User: A tryptophan flanked by lysines stands out at this site on a bacterial HxlR-family transcriptional regulator. The target sequence is: MSTKNLYDGSCRIINSLNIISGKWKLPILCKLSPGNIRYNELKRQVRGITNIMLTRSLQELASHGLVVRIQHSNIPPHVEYGLTEHGKKLIPALDALKKWGEEQADFEQHEIKGYK

The starting antibody Fv is: VH: QVQLPESGPRLVKPSETLSLTCSVSGELGYTGNEELTWIRQHPGKGLEWIGNIFPNGYTEYSPSLKTRLTISIDTSKNQFYLRLNSATAADTAVYYCARYGYDDDDGGNTLHTDFVWGQGTTVTVSS VL: DIVMTQSPLSLPVTPGEPASISCRSSQSLDDDGDINVLDWYLQKPGQSPQLLIYLVSNRASGVPDRFSGSGSGTYFTLKISRVEAEDVGVYYCMQGLQLPLTFGQGTKVEIK

Computed backbone of the complex, before any changes:
């Protein structure tokens, strides 16, 4: 009996990171965690982002079900962006990674500073 | 056809404030997502982004100009403004205002890649 | 700041011949498998700049197919397959990955 090799060439962490990869997607997700926010205020809070990068990043995050565009009115248009219920589940994982990253930076500054 | 006429004094003395007005066709603040931009072009040189403003008053400034720069907006007049303090000869340029062409029918789902540019106005800083 | 460097700065051309302009960025515009936000503008004599190519290779509305863009990362090219007299002006590349928006120095295309 020949068992087919079920090697998955990607791990689930790699797939997860690919969904939120790029310069801007993580900063956007972090700024959406407190609540819904208008486009121009989100742009202000994600320092250095351009209009096109914000628009495309929001579209990509929405395509993965992490971000929702909430249209309050059409005339005049009033739109906010927020995390979906599924997207909110990602925040604890990002918080854990942030805390580890802070510890790593401190480790590099103090624990390996004398390396040579 | 969108029109973005720039206006203001063409000649500015050194150390004085350069002030320009951009009048925007159409209603500012309609979507709240309009990005309004100042860009300048130095004589014989390239283009330089100065900064942006949104209808809610939020601004983004070029780091090289930030300490001298104020951009403001009056949505009731459909105008936004450039003030650049302590002018020098290096501020001599053609100044353009621009609007990012943003179709808000679907609230940001449509990508706009164009700045819609004004005609530009020449400002000379000279004694 | 991302510095954009164009070459050549002056490009005399003969109508009917091809032309090529390069643009190099001081850091990669490739956003980790995402889009390179690199645009090309043409400023014809006496006019405001107008969009020619967006997102590396997409022609803006009304732009003839003799214009093409290519590249990724830190190196981008605008090509004109057969230059026409109406193509004279100054060409600028611009990066839109992050603020401040930055432009190349410009390439002045003139008829010989």
């Amino acid at each position: 009996m020949s068992t087919k090799n079920l090697y998955d060439g990607s791990c689930r962490i790699i797939n997860s990171l690919n969904i939120i990869s790029g310069k801007w997607k993580l900063p956007i997700l972090c700024k959406l965690s407190p609540g819904n926010i208008r486009y121009n205020e989100l742009k202000r809070q994600v320092r250095g982002i351009t209009n096109i990068m914000l628009t495309r990043s929001l579209q990509e995050l929405a395509s993965h079900g992490l971000v929702v565009r909430i249209q309050h009115s059409n005339i005049p248009p009033h739109v906010e962006y927020g995390l979906t219920e599924h997207g909110k589940k990602l925040i604890p994982a990002l918080d854990a990674l942030k805390k580890w990253g802070e510890e790593q930076a401190d480790f590099e500054q103090h624990e390996i500073k004398g390396y040579k | 056809q969108v029109q973005l006429p720039e206006s203001g004094p063409r000649l500015v003395k050194p150390s004085e404030t350069l002030s320009l007005t951009c009048s925007v066709s159409g209603e500012l603040g309609y979507t709240g997502n309009e990005e309004l931009t100042w860009i300048r072009q130095h004589p014989g040189k390239g283009l330089e982004w100065i900064g942006n403003i949104f209808p809610n008053g939020y601004t983004e400034y070029s780091p090289s100009l930030k300490t001298r720069l104020t951009i403001s907006i009056d949505t009731s007049k459909n105008q936004f403004y450039l003030r650049l303090n302590s002018a020098t000869a290096a501020d001599t340029a053609v100044y353009y205002c621009a609007r990012y062409g943003y179709d808000d029918d679907d609230g940001g789902n449509t990508l706009h890649t164009d700045f819609v540019w004004g005609q530009g106005t020449t400002v000379t800083v000279s004694s | 700041d991302i510095v954009m460097t164009q070459s050549p700065l002056s490009l005399p051309v003969t109508p009917g011949e091809p032309a090529s302009i390069s643009c190099r960025s001081s850091q990669s515009l490739d956003d980790d498998g995402d889009i390179n936000v690199l645009d090309w503008y043409l400023q014809k004599p006496g006019q405001s700049p107008q969009l020619l190519i967006y997102l590396v290779s997409n022609r803006a509305s009304g732009v003839p197919d003799r214009f093409s863009g290519s590249g990724s990362g830190t190196y981008f090219t605008l090509k004109i397959s057969r230059v026409e007299a109406e193509d004279v002006g100054v060409y600028y590349c611009m990066q839109g990955l992050q603020l401040p928006l930055t432009f190349g120095q410009g390439t002045k295309v003139e008829i010989k």

How should I read the changes?

Model: All structures and binding effects here are computed, not measured. H: and L: mark the antibody's heavy and light chains, each numbered sequentially; unprefixed residues, like that tryptophan, Trp24, belong to the target. Each round is compared with the parent, the best design so far.

User: The first round is L:Asp31→Asn + L:Ile35→Leu, in CDR-L1. What happens?

Model: L:Asp31 lies against Gly22 and Met53 and hydrogen-bonds to the Lys23 backbone, while L:Ile35 touches Arg56. Predicted binding is essentially unchanged, so the parent stays. The asparagine keeps the hydrogen bond and the leucine adds Met53, but L:Asp34 loses its salt bridge to Lys25. Gains and losses may cancel.

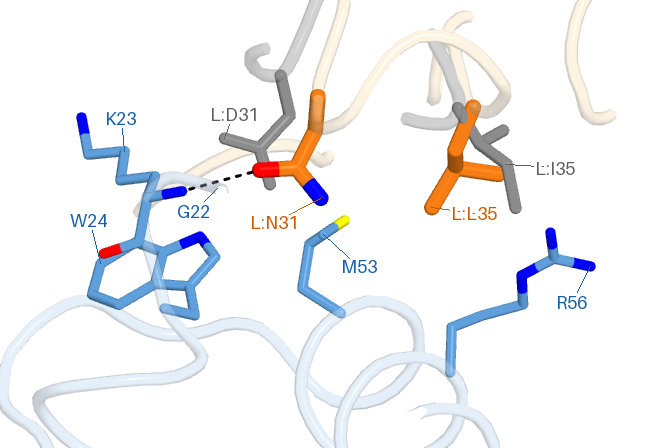
L:Asp31→Asn + L:Ile35→Leu near Lys23, Met53 and Arg56, with old side chains gray, new ones orange and target residues blue. Dashes in these pictures mark polar contacts in a single prediction; a bond that most other predictions lack is treated as absent in the text.

User: What about H:Asn56→His + L:Leu55→Trp?

Model: H:Asn56 in CDR-H2 hydrogen-bonds to Asn40, and L:Leu55 in CDR-L2 rests on Ile52. The pair is disfavored by the calculation and dropped. No reliable pose emerges, so crowding by the larger rings is only a guess.

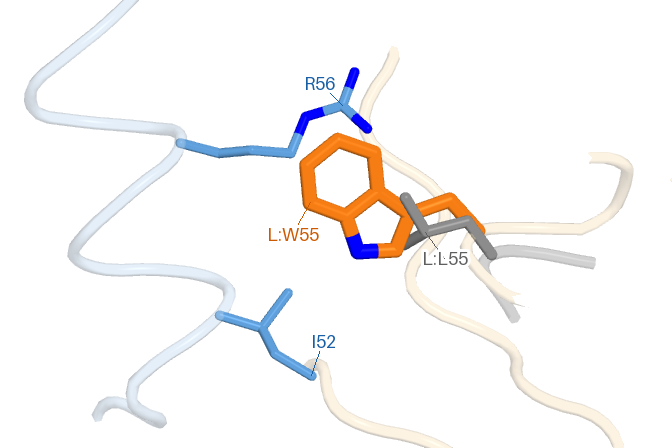
L:Leu55→Trp beside Ile52 and Arg56.

User: And L:Asp31→Ser + L:Asp34→Phe + L:Leu99→Asp?

Model: L:Asp31 holds the Lys23 backbone, and L:Asp34 pairs with Lys25, though near the like-charged Glu60. L:Leu99 in CDR-L3 covers Gly48 and Thr50, bonding backbone to backbone with Gly48. The modelled interface deteriorates sharply, and the parent stands. The pose is too uncertain to read, but stripping acids from beside lysines and charging a packing position could both be costly.

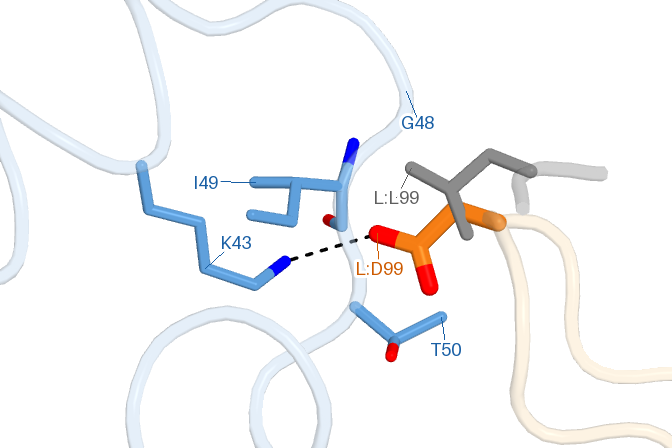
L:Leu99→Asp near Gly48, Ile49 and Thr50.

User: How does H:Asp104→Val + H:Gly107→Glu fare in CDR-H3?

Model: H:Asp104 only grazes Pro77, and H:Gly107 brushes Arg69, Val79 and Tyr81. The calculation has no real preference, and neither change is kept. The valine scarcely reaches Arg69 and the glutamate finds no lasting partner, suggesting that these side chains matter little here.

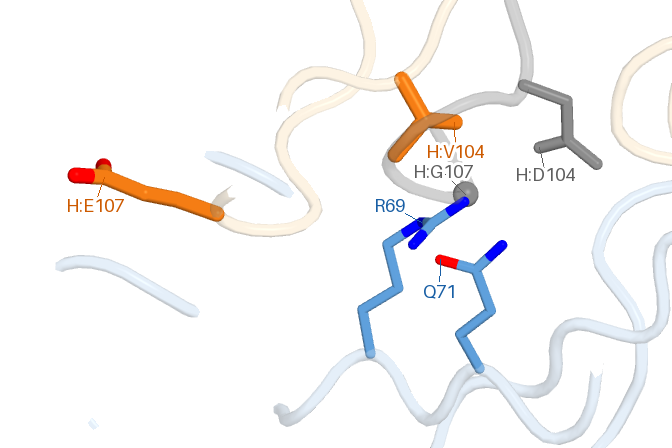
H:Asp104→Val + H:Gly107→Glu near Arg69 and Gln71, with the old binder overlaid on the new pose.

User: What does L:Leu97→Phe do?

Model: This CDR-L3 leucine contacts Met53, and its backbone hydrogen-bonds to Trp24. Predicted binding is improved, making this the new parent. Phenylalanine keeps both interactions and adds Lys23, probably because its broad ring can lie along the lysine's hydrocarbon stem. Elsewhere, L:Leu55 gains Arg56 and L:Leu101 gains Thr50.

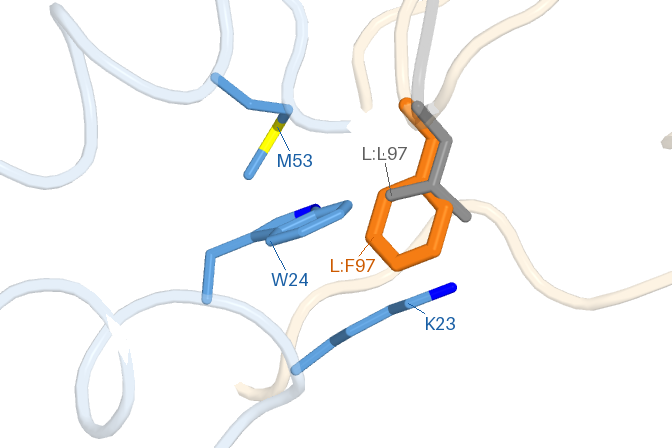
L:Leu97→Phe among Lys23, Trp24 and Met53.

User: And H:Leu111→Trp?

Model: The leucine, in CDR-H3, sits against Thr55 and Arg56. Predicted binding holds level, so leucine stays. Tryptophan touches Gln59 instead, apparently trading one patch of the helix for another.

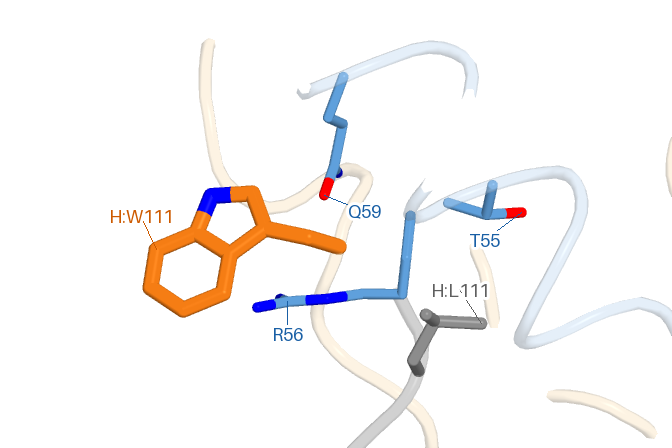
H:Leu111→Trp near Thr55, Arg56 and Gln59, with the old binder overlaid.

User: What about reversing a charge with H:Asp106→Arg?

Model: In this parent, the aspartate only skims Arg69. The modelled interface is no better or worse, and the change is set aside. Arginine makes no persistent target contact, which may be why its charge matters so little.

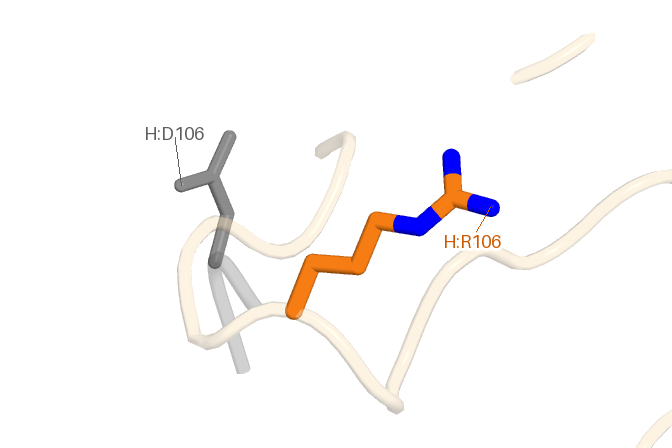
H:Asp106→Arg with the old binder overlaid and no target residue close enough to draw.

User: Next is H:Gly107→Asp + L:Asp34→Met.

Model: Both are now peripheral, H:Gly107 brushing Arg69 and L:Asp34 brushing Ser2. Predicted binding is reduced, so the parent remains. The new aspartate hardly meets Arg69 and Gln71, while methionine settles on Arg56 and Glu60. Contacts vanish between H:Asn33 and Tyr39, L:Leu55 and Arg56, and L:Leu101 and Thr50. Those losses may outweigh the gain, though neither change can be singled out.

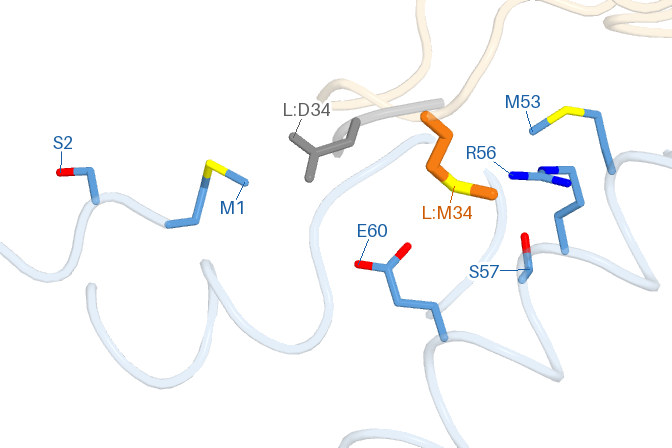
L:Asp34→Met near Ser2, Arg56 and Glu60.

User: How about H:Asn109→Met + L:Asp31→Gly + L:Gly96→Phe?

Model: H:Asn109 has no stable partner, L:Asp31 still engages Gly22, Lys23 and Met53, and the L:Gly96 backbone hydrogen-bonds to Thr50. The calculation disfavors the set, which is discarded. Methionine finds no partner either, and phenylalanine keeps the Thr50 bond while adding Ile52. Glycine gives up the Lys23 hydrogen bond and nearly all packing, a plausible but unisolated cause.

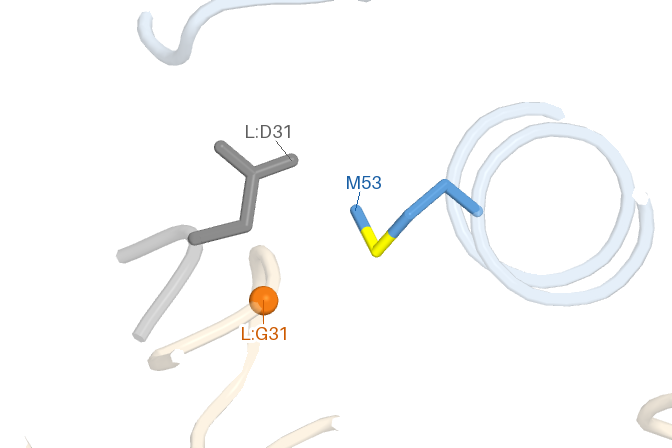
L:Asp31→Gly near Met53, with the old binder overlaid.

User: And H:Asn56→Asp + H:Tyr102→Leu + L:Asp31→Glu?

Model: H:Asn56 now barely reaches Asn40, H:Tyr102 has no consistent contact, and L:Asp31 bonds to the Lys23 backbone. The modelled interface improves, and all three enter the parent. L:Glu31 hydrogen-bonds to the backbones of Lys23, Trp24 and Lys25, H:Asp56 forms a salt bridge with Arg44, and H:Leu102 stays off the target. Glutamate's extra reach probably suits the exposed backbone amides at this helix's start, but the changes share the credit.

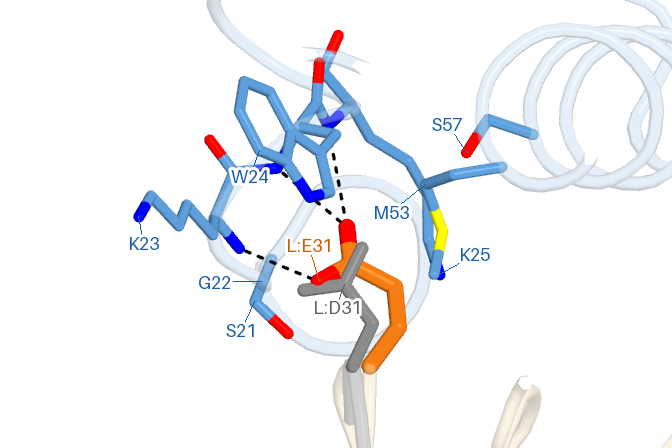
L:Asp31→Glu beside Lys23, Trp24, Lys25 and Met53.

User: What does a hydroxyl do in H:Phe54→Tyr?

Model: This CDR-H2 ring leans on Asn40 and Lys43. Predicted binding is about the same, and phenylalanine is retained. Tyrosine hydrogen-bonds to Lys43, but H:Glu35 loses its salt bridge to that lysine, so the two may compete. Separately, H:Asp106 gains a salt bridge with Arg38.

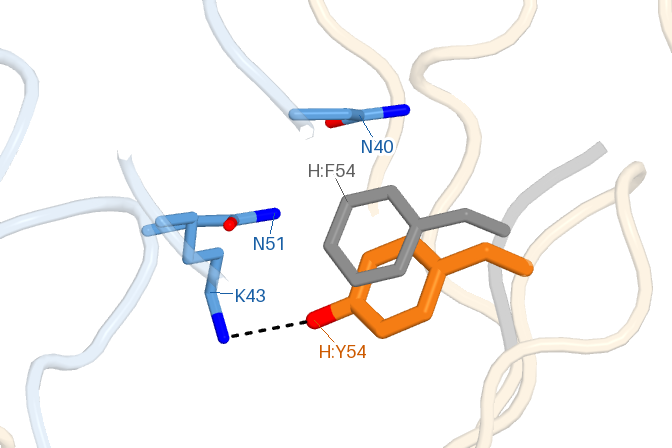
H:Phe54→Tyr near Asn40, Lys43 and Asn51.

User: What comes of H:Asp106→Leu + H:Gly107→Arg?

Model: H:Asp106 hydrogen-bonds to Tyr81 in this parent, while H:Gly107 has no regular contact. The pair is neither favored nor disfavored by the calculation, and is left behind. Leucine nestles against Leu58, Gln59, Arg69 and Tyr81, and arginine stays unengaged. The new packing may merely make up for the lost hydrogen bond.

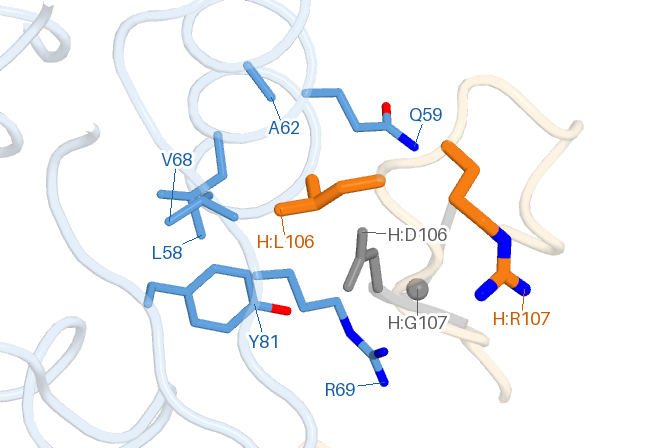
H:Asp106→Leu + H:Gly107→Arg near Leu58, Gln59, Arg69 and Tyr81, with the old binder overlaid.

User: And H:Asn52→His?

Model: This CDR-H2 asparagine has only a glancing contact with Lys43. The modelled interface deteriorates, so asparagine stays. Histidine touches Lys43 just as lightly, and local contacts don't explain the result. H:Tyr30, H:Tyr100 and L:Leu55 lose Pro77, Ile52 and Arg56 respectively, perhaps reflecting a wider shift.

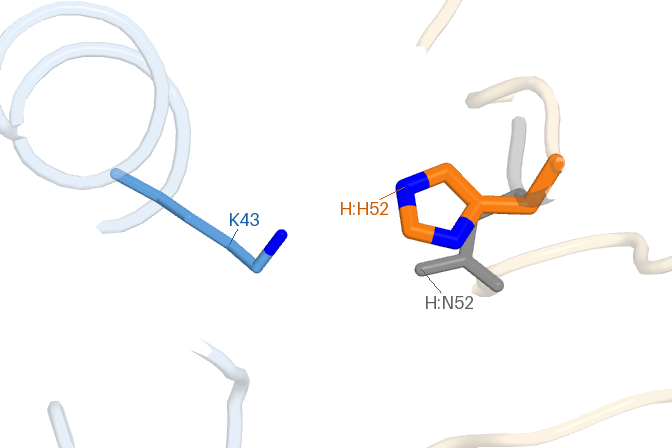
H:Asn52→His beside Lys43.

User: What about L:Ile35→Phe + L:Val37→Gly?

Model: L:Ile35 lies on Met53 and Arg56, and L:Val37 on Ile52 and Met53. The pair is favored by the calculation and becomes the parent. Phenylalanine spans Met53, Arg56 and Ser57, while glycine withdraws almost entirely. Removing the valine may make room for the ring, though neither change is tried alone. The H:Gly107 backbone also gains a hydrogen bond to Tyr81.

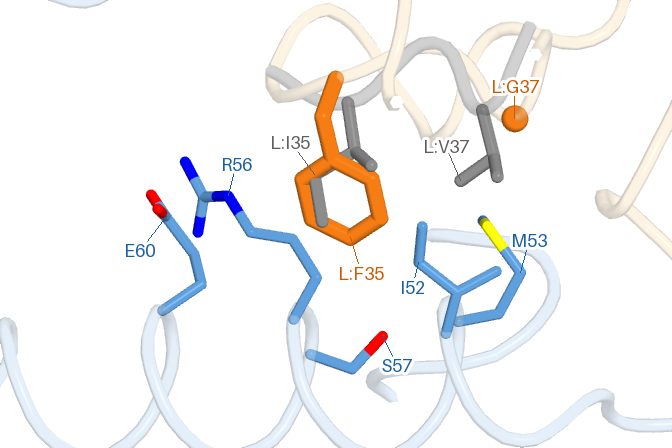
L:Ile35→Phe + L:Val37→Gly near Ile52, Met53, Arg56 and Ser57.

User: How does L:Phe35→Asp + L:Leu99→Thr turn out?

Model: L:Phe35 covers Met53, Arg56 and Ser57, and L:Leu99 covers Gly48 and Thr50. Predicted binding is greatly reduced, and the parent is kept. Aspartate forms a salt bridge with Arg56 but abandons Met53 and Ser57. Threonine keeps the Gly48 backbone bond but loses Thr50, and H:Asp106 loses a salt bridge to Arg69. The new charge pair seems a poor substitute for the lost packing.

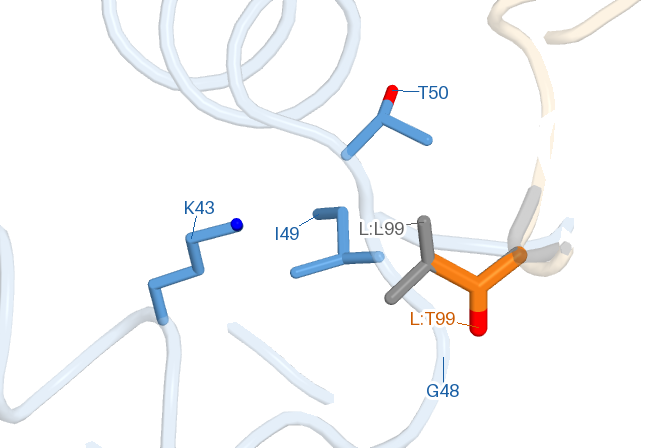
L:Leu99→Thr near Gly48, Ile49 and Thr50.

User: And L:Phe35→Asp alone?

Model: It removes the same ring from Met53, Arg56 and Ser57. The calculation disfavors it, though less than the pair, and phenylalanine stays. This time the aspartate sits near the like-charged Glu60, and L:Asp34 loses its Lys25 salt bridge. Lost ring packing is common to both rounds, and the milder drop suggests that L:Leu99→Thr carries its own cost.

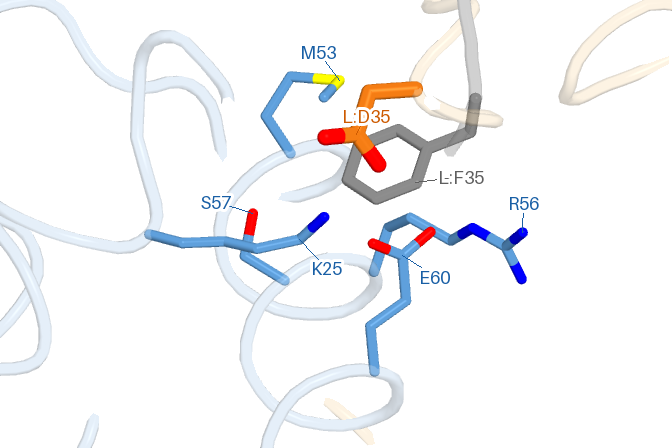
L:Phe35→Asp near Met53, Arg56, Ser57 and Glu60.

User: What about H:Gly32→Asp in CDR-H1?

Model: The glycine's backbone hydrogen-bonds to Asn40. Predicted binding is effectively unchanged, so glycine remains. Aspartate keeps that bond and forms a salt bridge with Arg38, but H:Thr31 loses its backbone bond to that arginine, and neighboring contacts with Pro76 and Asn40 go too. It looks like an even exchange.

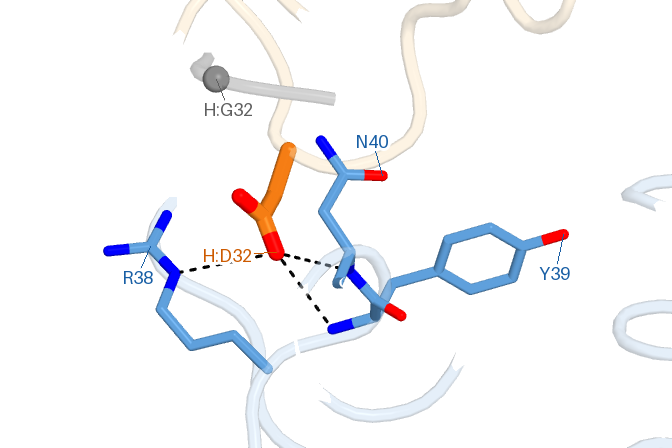
H:Gly32→Asp near Arg38, Tyr39 and Asn40.

User: Which design comes out on top?

Model: The one carrying H:Asn56→Asp + H:Tyr102→Leu + L:Asp31→Glu + L:Ile35→Phe + L:Val37→Gly + L:Leu97→Phe. Its predicted binding is greatly improved over the start, and its interface is confidently modelled, although the H:Asp56 salt bridge no longer appears. Its sequence is: VH: QVQLPESGPRLVKPSETLSLTCSVSGELGYTGNEELTWIRQHPGKGLEWIGNIFPDGYTEYSPSLKTRLTISIDTSKNQFYLRLNSATAADTAVYYCARYGLDDDDGGNTLHTDFVWGQGTTVTVSS VL: DIVMTQSPLSLPVTPGEPASISCRSSQSLDEDGDFNGLDWYLQKPGQSPQLLIYLVSNRASGVPDRFSGSGSGTYFTLKISRVEAEDVGVYYCMQGFQLPLTFGQGTKVEIK

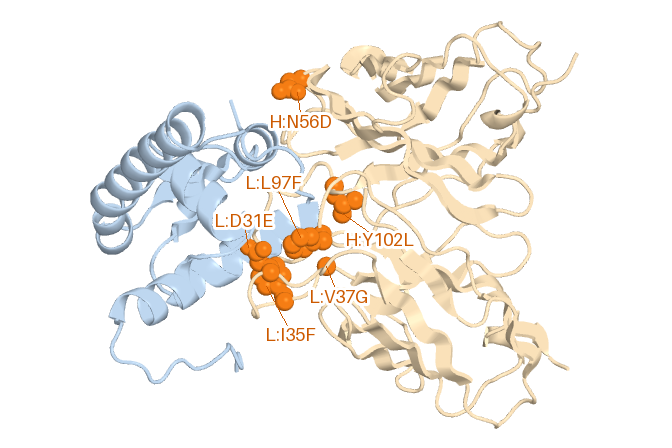
The final complex, target pale blue and binder pale orange, with side chains that differ from the start as orange spheres.

User: So what does this target want from a binder?

Model: The predictions favor light-chain coverage of the patch around Trp24 and Met53. That means phenylalanine at L:97, the only gain traced to a single change, and at L:35, accompanied by glycine at L:37. Glutamate at L:31 suits the backbone from Lys23 to Lys25, acids at L:32 and L:34 pair with Lys4 and Lys25, and leucine at L:99 covers Gly48 and Thr50.

On the heavy chain, the favored design keeps H:Glu35 and H:Glu60 paired with Lys43, aromatic rings at H:54 and H:58 against Lys43 and Arg44, and CDR-H1 backbone bonds to Arg38 and Asn40. The CDR-H3 substitutions tried show no clear benefit of their own.

The calculation argues against aspartate at L:35 and histidine at H:52. Less certainly, since these come only in combinations, it disfavors shrinking L:31, putting a hydrophobic residue at L:34, or making L:99 polar. Despite the site's many basic residues, a new salt bridge appears to offer little when it displaces existing packing or hydrogen bonds.